The target is the bacterial toxin CcdB: MSRLNLYNNHLLELAESYPYLLDIQNNQMQTGTRIVALVRKSSCSDISITSLKFSYAGEQYSASLLDLFTVSERNLTVPLAQLDHLKAALTNAVDFIFVD

The starting design is a 66-residue minibinder: SERERFMEAFERAAIEVYHRLGGIVVSLSLREFAELVREHGGDFEAAARRLVELALRRARERARAQ

The predicted pose of the binder on its target:
């Protein structure tokens, strides 16, 4: 399990609107659980600094740090992508929330 | 760093909520946690304890409403 890995959303009732989960948890914690953000298709009007924006499979997505969930590691399968390039954006978003 | 301590305290609270609720999935907000930290004079541990209390209360209230 690694921070900034992208996964399929196993929470089926939400998966139509939020196809993926993004792991945002600090890798130092080994607890059998992960903290994830819901991922949705991004619109061009999404301008929030508390959202992480990225491309995957030819589409634009966003993940909000205002709606976080703890899930069992058992429900996170093989990662679809490793989005390590988002590390700076995640750090900046947390800083904004913490300082604001 | 203060950011790292902030995130570690949030993460510990989120893990505790998960275990206390037996794996029931509930949403938590970093903005709400930041507000609790300010309300508790910058005390991350006190804010984390309060976040857990609020999350458990909300889960119990939803269960009663069903």
């Amino acid at each position: 399990m690694s921070r900034l890995n992208l996964y399929n959303n196993h929470l089926l009732e939400l998966a139509e609107s939020y196809p993926y989960l993004l792991d945002i948890q600090n890798n130092q914690m080994q607890t059998g659980t992960r903290i994830v953000a819901l991922v949705r298709k991004s619109s061009c009007s999404d301008i929030s600094i508390t959202s992480l924006k990225f491309s995957y499979a030819g589409e634009q997505y966003s993940a909000s740090l205002l709606d976080l969930f703890t899930v069992s590691e058992r429900n996170l399968t093989v990662p679809l992508a490793q989005l390590d390039h988002l590390k700076a954006a995640l750090t900046n978003a947390v800083d904004f929330i913490f300082v604001d | 760093s203060e950011r790292e301590r902030f995130m570690e305290a949030f993460e510990r609270a989120a893990i505790e909520v998960y275990h206390r609720l037996g794996g029931i999935v509930v949403s938590l907000s970093l903005r709400e946690f930041a507000e609790l930290v300010r309300e508790h004079g910058g005390d991350f541990e006190a804010a984390a304890r309060r976040l857990v209390e609020l999350a458990l209360r909300r889960a119990r209230e939803r269960a009663r409403a069903q």

The binder's first helix lies across the target, from F98 and V94 to T33 and V71. A loop follows alongside target residues L66 to F69, the second helix reaches I97 and D100, and the third touches F98. All structures here are computed, and every outcome rests on a prediction about the interface, with no affinity measured. Replacements always refer to the binder, and each candidate is compared with the working design, the best so far.

What happens with E11L/S29A?

Result: Affinity is expected to fall sharply, and no reliable binding mode emerges. Binder E11 had hydrogen-bonded to the backbone of target N26, which leucine's side chain cannot do, while S29 touched target L66. Either replacement could be responsible.

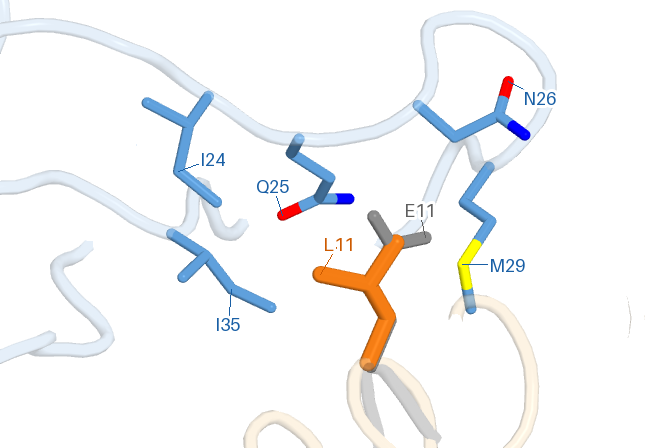
E11L, overlaid on the earlier pose near target Q25, N26 and I35, with the old side chain gray, the new one orange and target residues blue. Throughout, dashed lines are the polar contacts of just the one model drawn; the text follows the consensus of the predictions, so the two can differ.

How does F6L/H19R/R31V fare?

Result: It is expected to reduce affinity greatly. On the target, the smaller residue 6 keeps F98 but loses V94, arginine 19 only grazes T31, and valine 31 adds I97 to L66. Other binder residues gain contact with F98, but A14 loses its backbone hydrogen bond to target T70, suggesting a shifted fit.

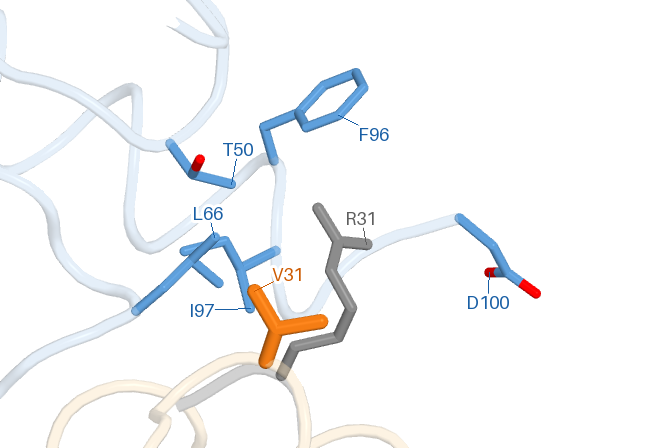
R31V beside target L66, I97 and D100.

What about F10V/V26W?

Result: A large loss of affinity is predicted, with no dependable pose. Binder F10 rested against target L68, which valine may be too short to reach. Tryptophan also adds bulk where V26 only brushed target L68 and F69.

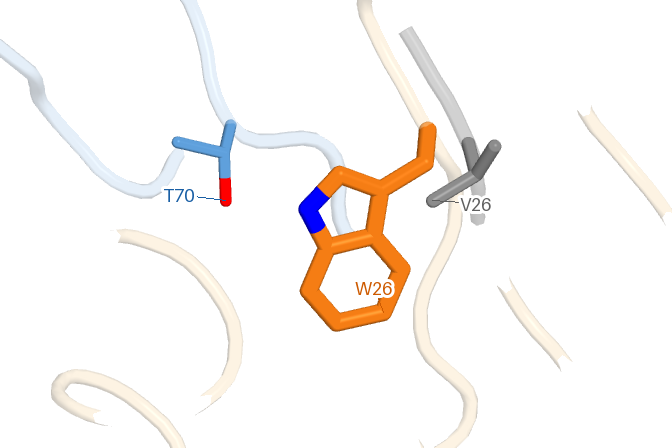
V26W with target T70.

What does R3M/E11R/S27G do?

Result: This candidate is expected to reduce affinity severely and cannot be placed reliably. Methionine cannot keep R3's salt bridge to target D95, arginine reverses the charge beside target N26, and glycine removes the hydroxyl near target D67. Their effects cannot be separated.

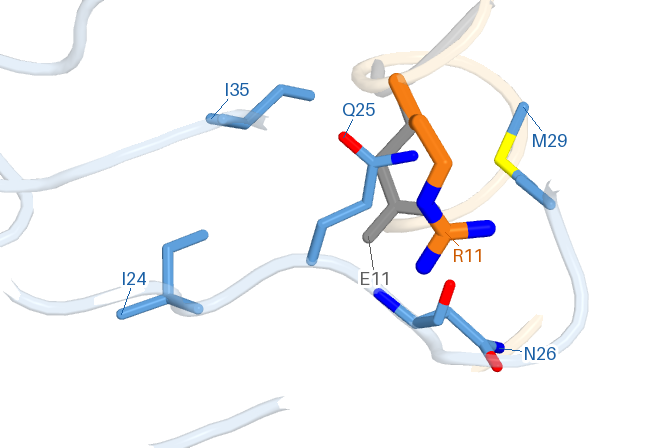
E11R, overlaid on the earlier pose near target Q25, N26 and M29.

How does E11M/V26Y compare?

Result: Much weaker binding is expected, and the pose is uncertain. Methionine lacks the carboxylate that accepted a hydrogen bond from target N26, and tyrosine may crowd the binder's loop near target L68 and F69.

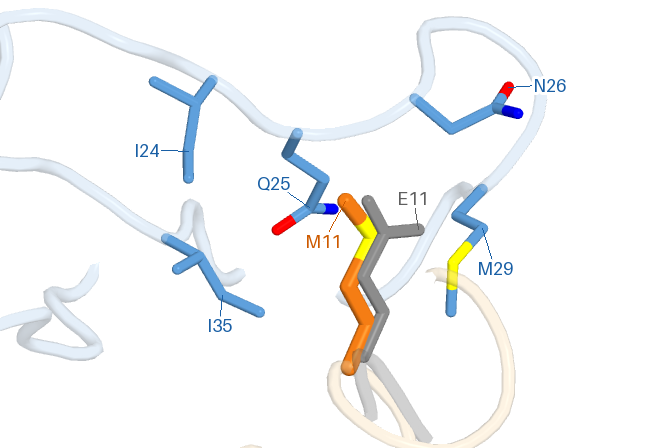
E11M among target Q25, N26, M29 and I35.

And E11P alone?

Result: Proline is expected to reduce affinity greatly, leaving no trustworthy pose. It gives up glutamate's hydrogen bond to target N26 and probably also distorts the binder's first helix.

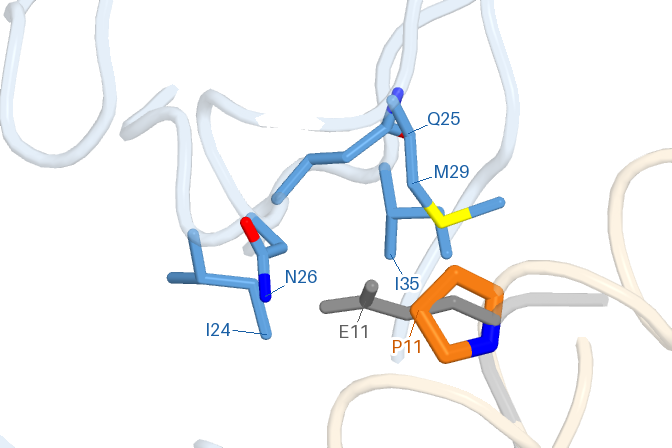
E11P near target Q25, N26 and I35.

What comes of R3P/A14V/Y18I?

Result: Predicted affinity drops steeply, with no clear placement. Proline removes the charge facing target D95, valine adds bulk where A14 lay close to target I35 and T70, and isoleucine replaces a ring spanning target T33, T70 and V71. Any of these could matter.

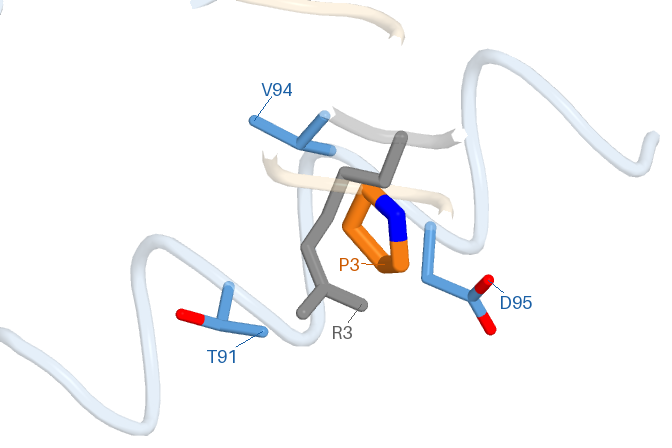
R3P opposite target T91, V94 and D95.

What is the effect of M7L/Y18L?

Result: The pair is expected to reduce affinity substantially, and the complex is not reliably modelled. Leucine is hydrophobic but may match neither M7's reach toward target V94 nor Y18's flat surface against target T33, T70 and V71.

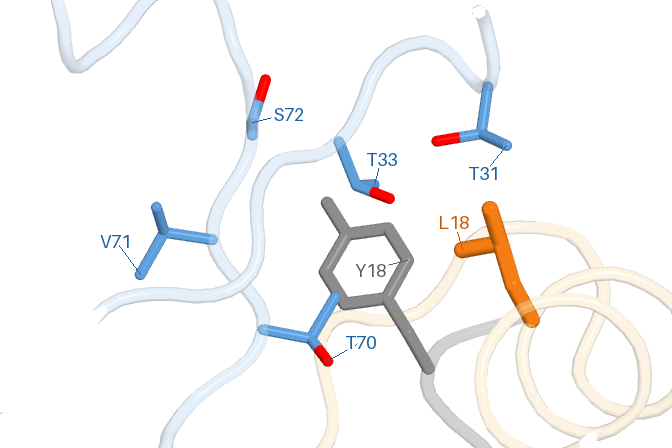
Y18L near target T33, T70 and V71.

What does S27A change?

Result: Affinity is expected to stay about the same, so the working design stands. Alanine keeps the contact with target F69 but loses serine's hydrogen bond to target D67, which apparently contributes little.

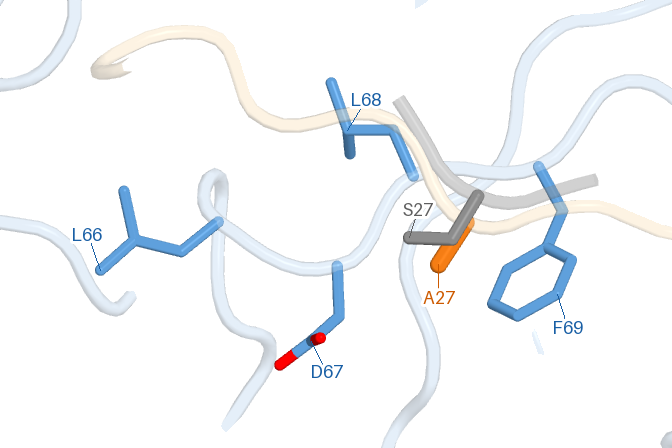
S27A beside target D67 and F69.

How about E2R/S27K?

Result: This candidate is expected to enhance affinity and becomes the working design. Lysine 27 still touches target F69 and replaces the hydrogen bond to D67 with a salt bridge. Residue 2 meets target F98 as before. The new charge pair is a plausible cause, though it is not isolated.

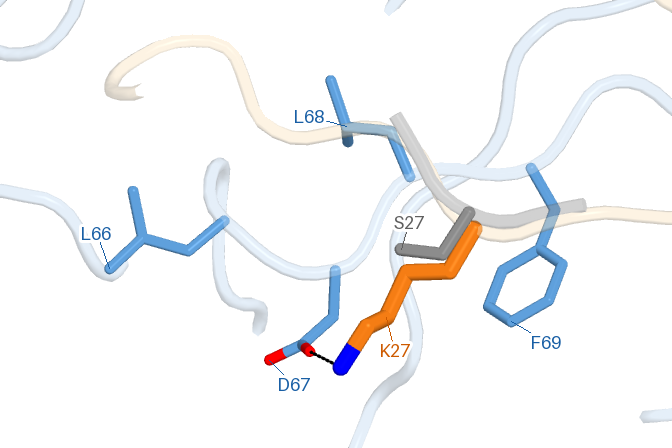
S27K beside target D67 and F69.

What does E11M do on its own?

Result: It is expected to reduce affinity. Methionine lies against target Q25, M29 and I35, but loses the hydrogen bonds that glutamate makes in this design to the backbone of target N26 and N27. Nonpolar contact seems a poor substitute for them.

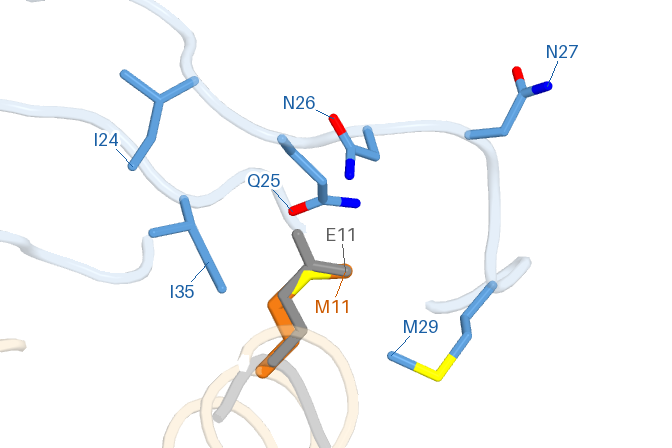
E11M near target Q25, N26, N27 and I35.

Where does S29I/R38I lead?

Result: A large fall in affinity is expected. Isoleucine 29 only skims target L66, and isoleucine 38 loses arginine's hydrogen bond to the backbone of target D100. Backbone bonds from binder A14 and L30 to target T70 and L65 also vanish, suggesting a wider loosening.

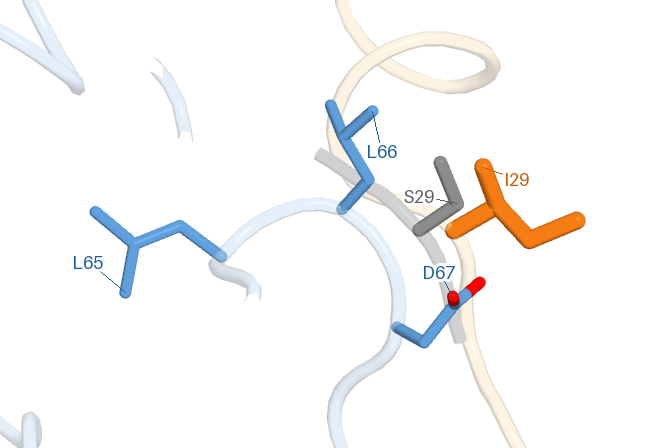
S29I beside target L65, L66 and D67.

What follows from L30E?

Result: The replacement is expected to reduce affinity drastically, and no credible pose remains. Binder L30 nestled among target L65, L68 and I97, a hydrophobic patch where burying a charge is probably costly.

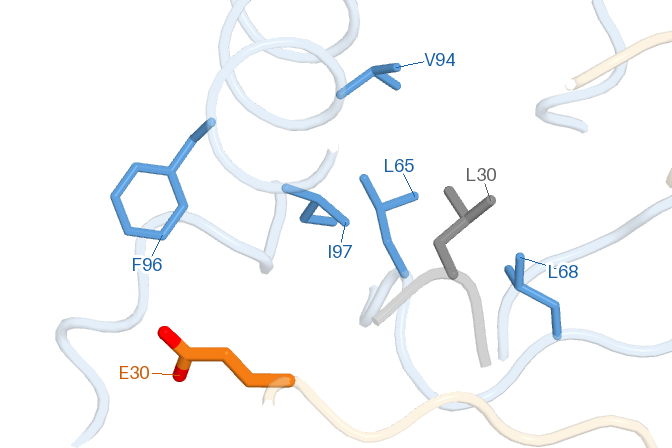
L30E, overlaid on the earlier pose among target L65, L68 and I97.

How does F10L fare?

Result: Far lower affinity is predicted. Phenylalanine sat firmly against target L68, whereas leucine makes only glancing contact with it and I35. Binder A14 also loses its bond to target T70. The ring seems to fill space that leucine cannot.

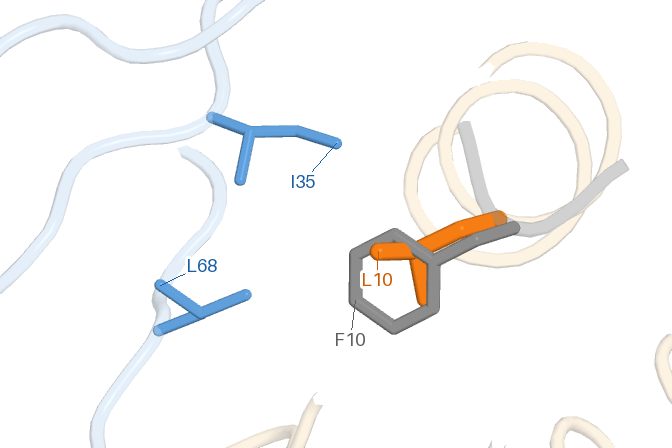
F10L with target I35 and L68.

What about L28V?

Result: Valine is expected to enhance affinity and is carried forward. The backbone hydrogen bond to target L68 persists, while binder V25 gains target V71 and binder L30 gains contact and a backbone bond with target L66. Some contacts disappear, including K27's salt bridge. Valine favors extended backbones and may settle the loop better against the target.

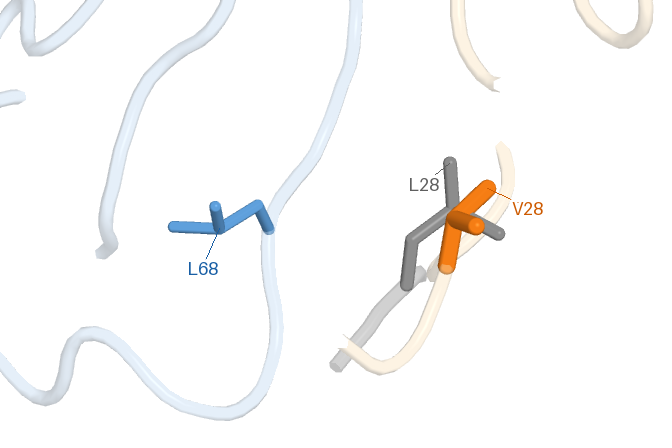
L28V next to target L68.

What happens with R2E/L54I/L56V?

Result: Enhanced affinity is expected, making this the working design. Residue 2 returns to glutamate and still touches target F98, while binder positions 54 and 56, in the third helix, make no lasting target contact before or after. The contacts do not explain the gain.

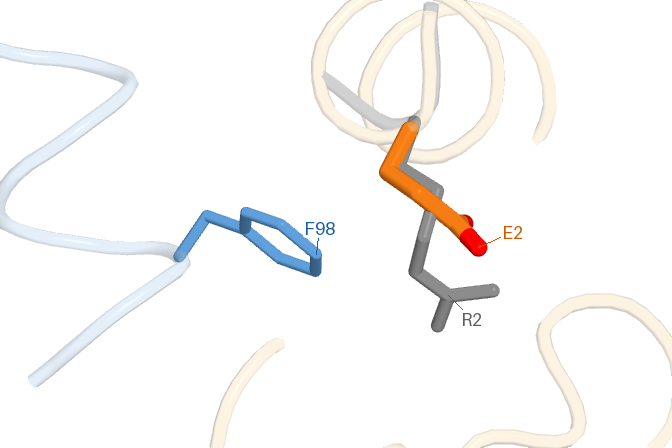
R2E beside target F98.

How does K27L/L30F compare?

Result: It is expected to reduce affinity heavily, without a reliable pose. Leucine removes the positive charge near target D67, and phenylalanine may be too bulky for L30's place among target L66, L68 and I97.

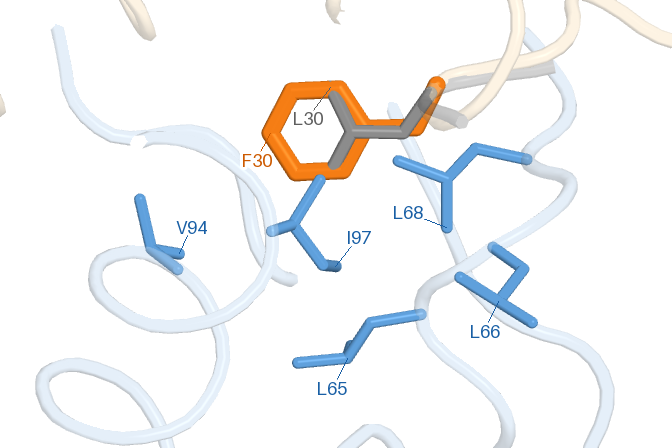
L30F among target L66, L68 and I97.

What does V25Q/S29M bring?

Result: Modelled affinity falls a long way. Polar glutamine 25 keeps target V71 and reaches L12, but loses L11 and F69, hydrophobic partners likely better suited to valine. Methionine 29, like serine, hardly meets target L66 and D67. Binder E11 also loses its bond to the backbone of target N27.

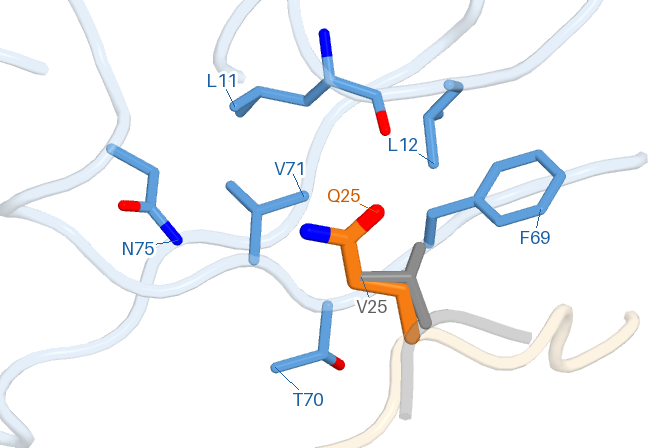
V25Q near target L11, L12, F69 and V71.

And R3K?

Result: Lysine is expected to reduce affinity. It preserves the salt bridge to target D95 and the contact with V94, but loses T91. Arginine's longer, broader side chain appears to offer something beyond charge.

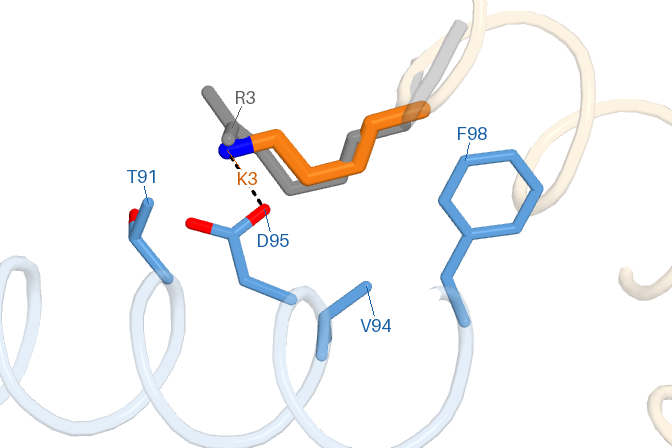
R3K opposite target T91, V94 and D95.

The best design overall carries S27K/L28V/L54I/L56V. Its interface is confidently modelled, and it is expected to enhance affinity greatly over the start. Its sequence is: SERERFMEAFERAAIEVYHRLGGIVVKVSLREFAELVREHGGDFEAAARRLVEIAVRRARERARAQ

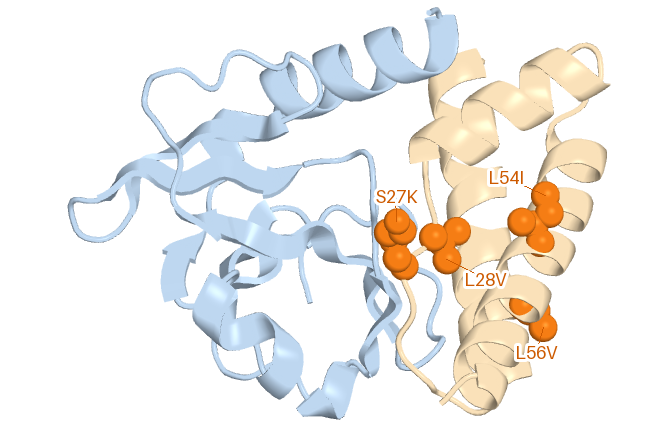
The final complex, with the target pale blue, the binder pale orange and side chains that differ from the start as orange spheres.

What does CcdB want from a binder? Along the first helix, the predictions favor arginine at 3 against target T91, V94 and D95, phenylalanine at 10 against L68, and glutamate at 11 to accept hydrogen bonds from N26 and N27. They also favor valine at 28, whose backbone pairs with target L68, and leucine at 30 in the hydrophobic patch around L68 and I97.

Evidence from combined replacements is less certain. It supports keeping binder F6 and M7 near target F98 and V94, a small A14 and aromatic Y18 by target T70, hydrophobic V25 by target F69, and R38 by target D100. Lysine suits position 27 beside target D67, although its salt bridge does not persist.

The predictions disfavor nonpolar residues or proline at 11, a negative charge at 30, and shorter side chains at 3 or 10, even chemically similar ones. Large aromatics at 26 or 30 and bigger hydrophobic residues at 29 also warrant caution, though they appear only alongside other replacements.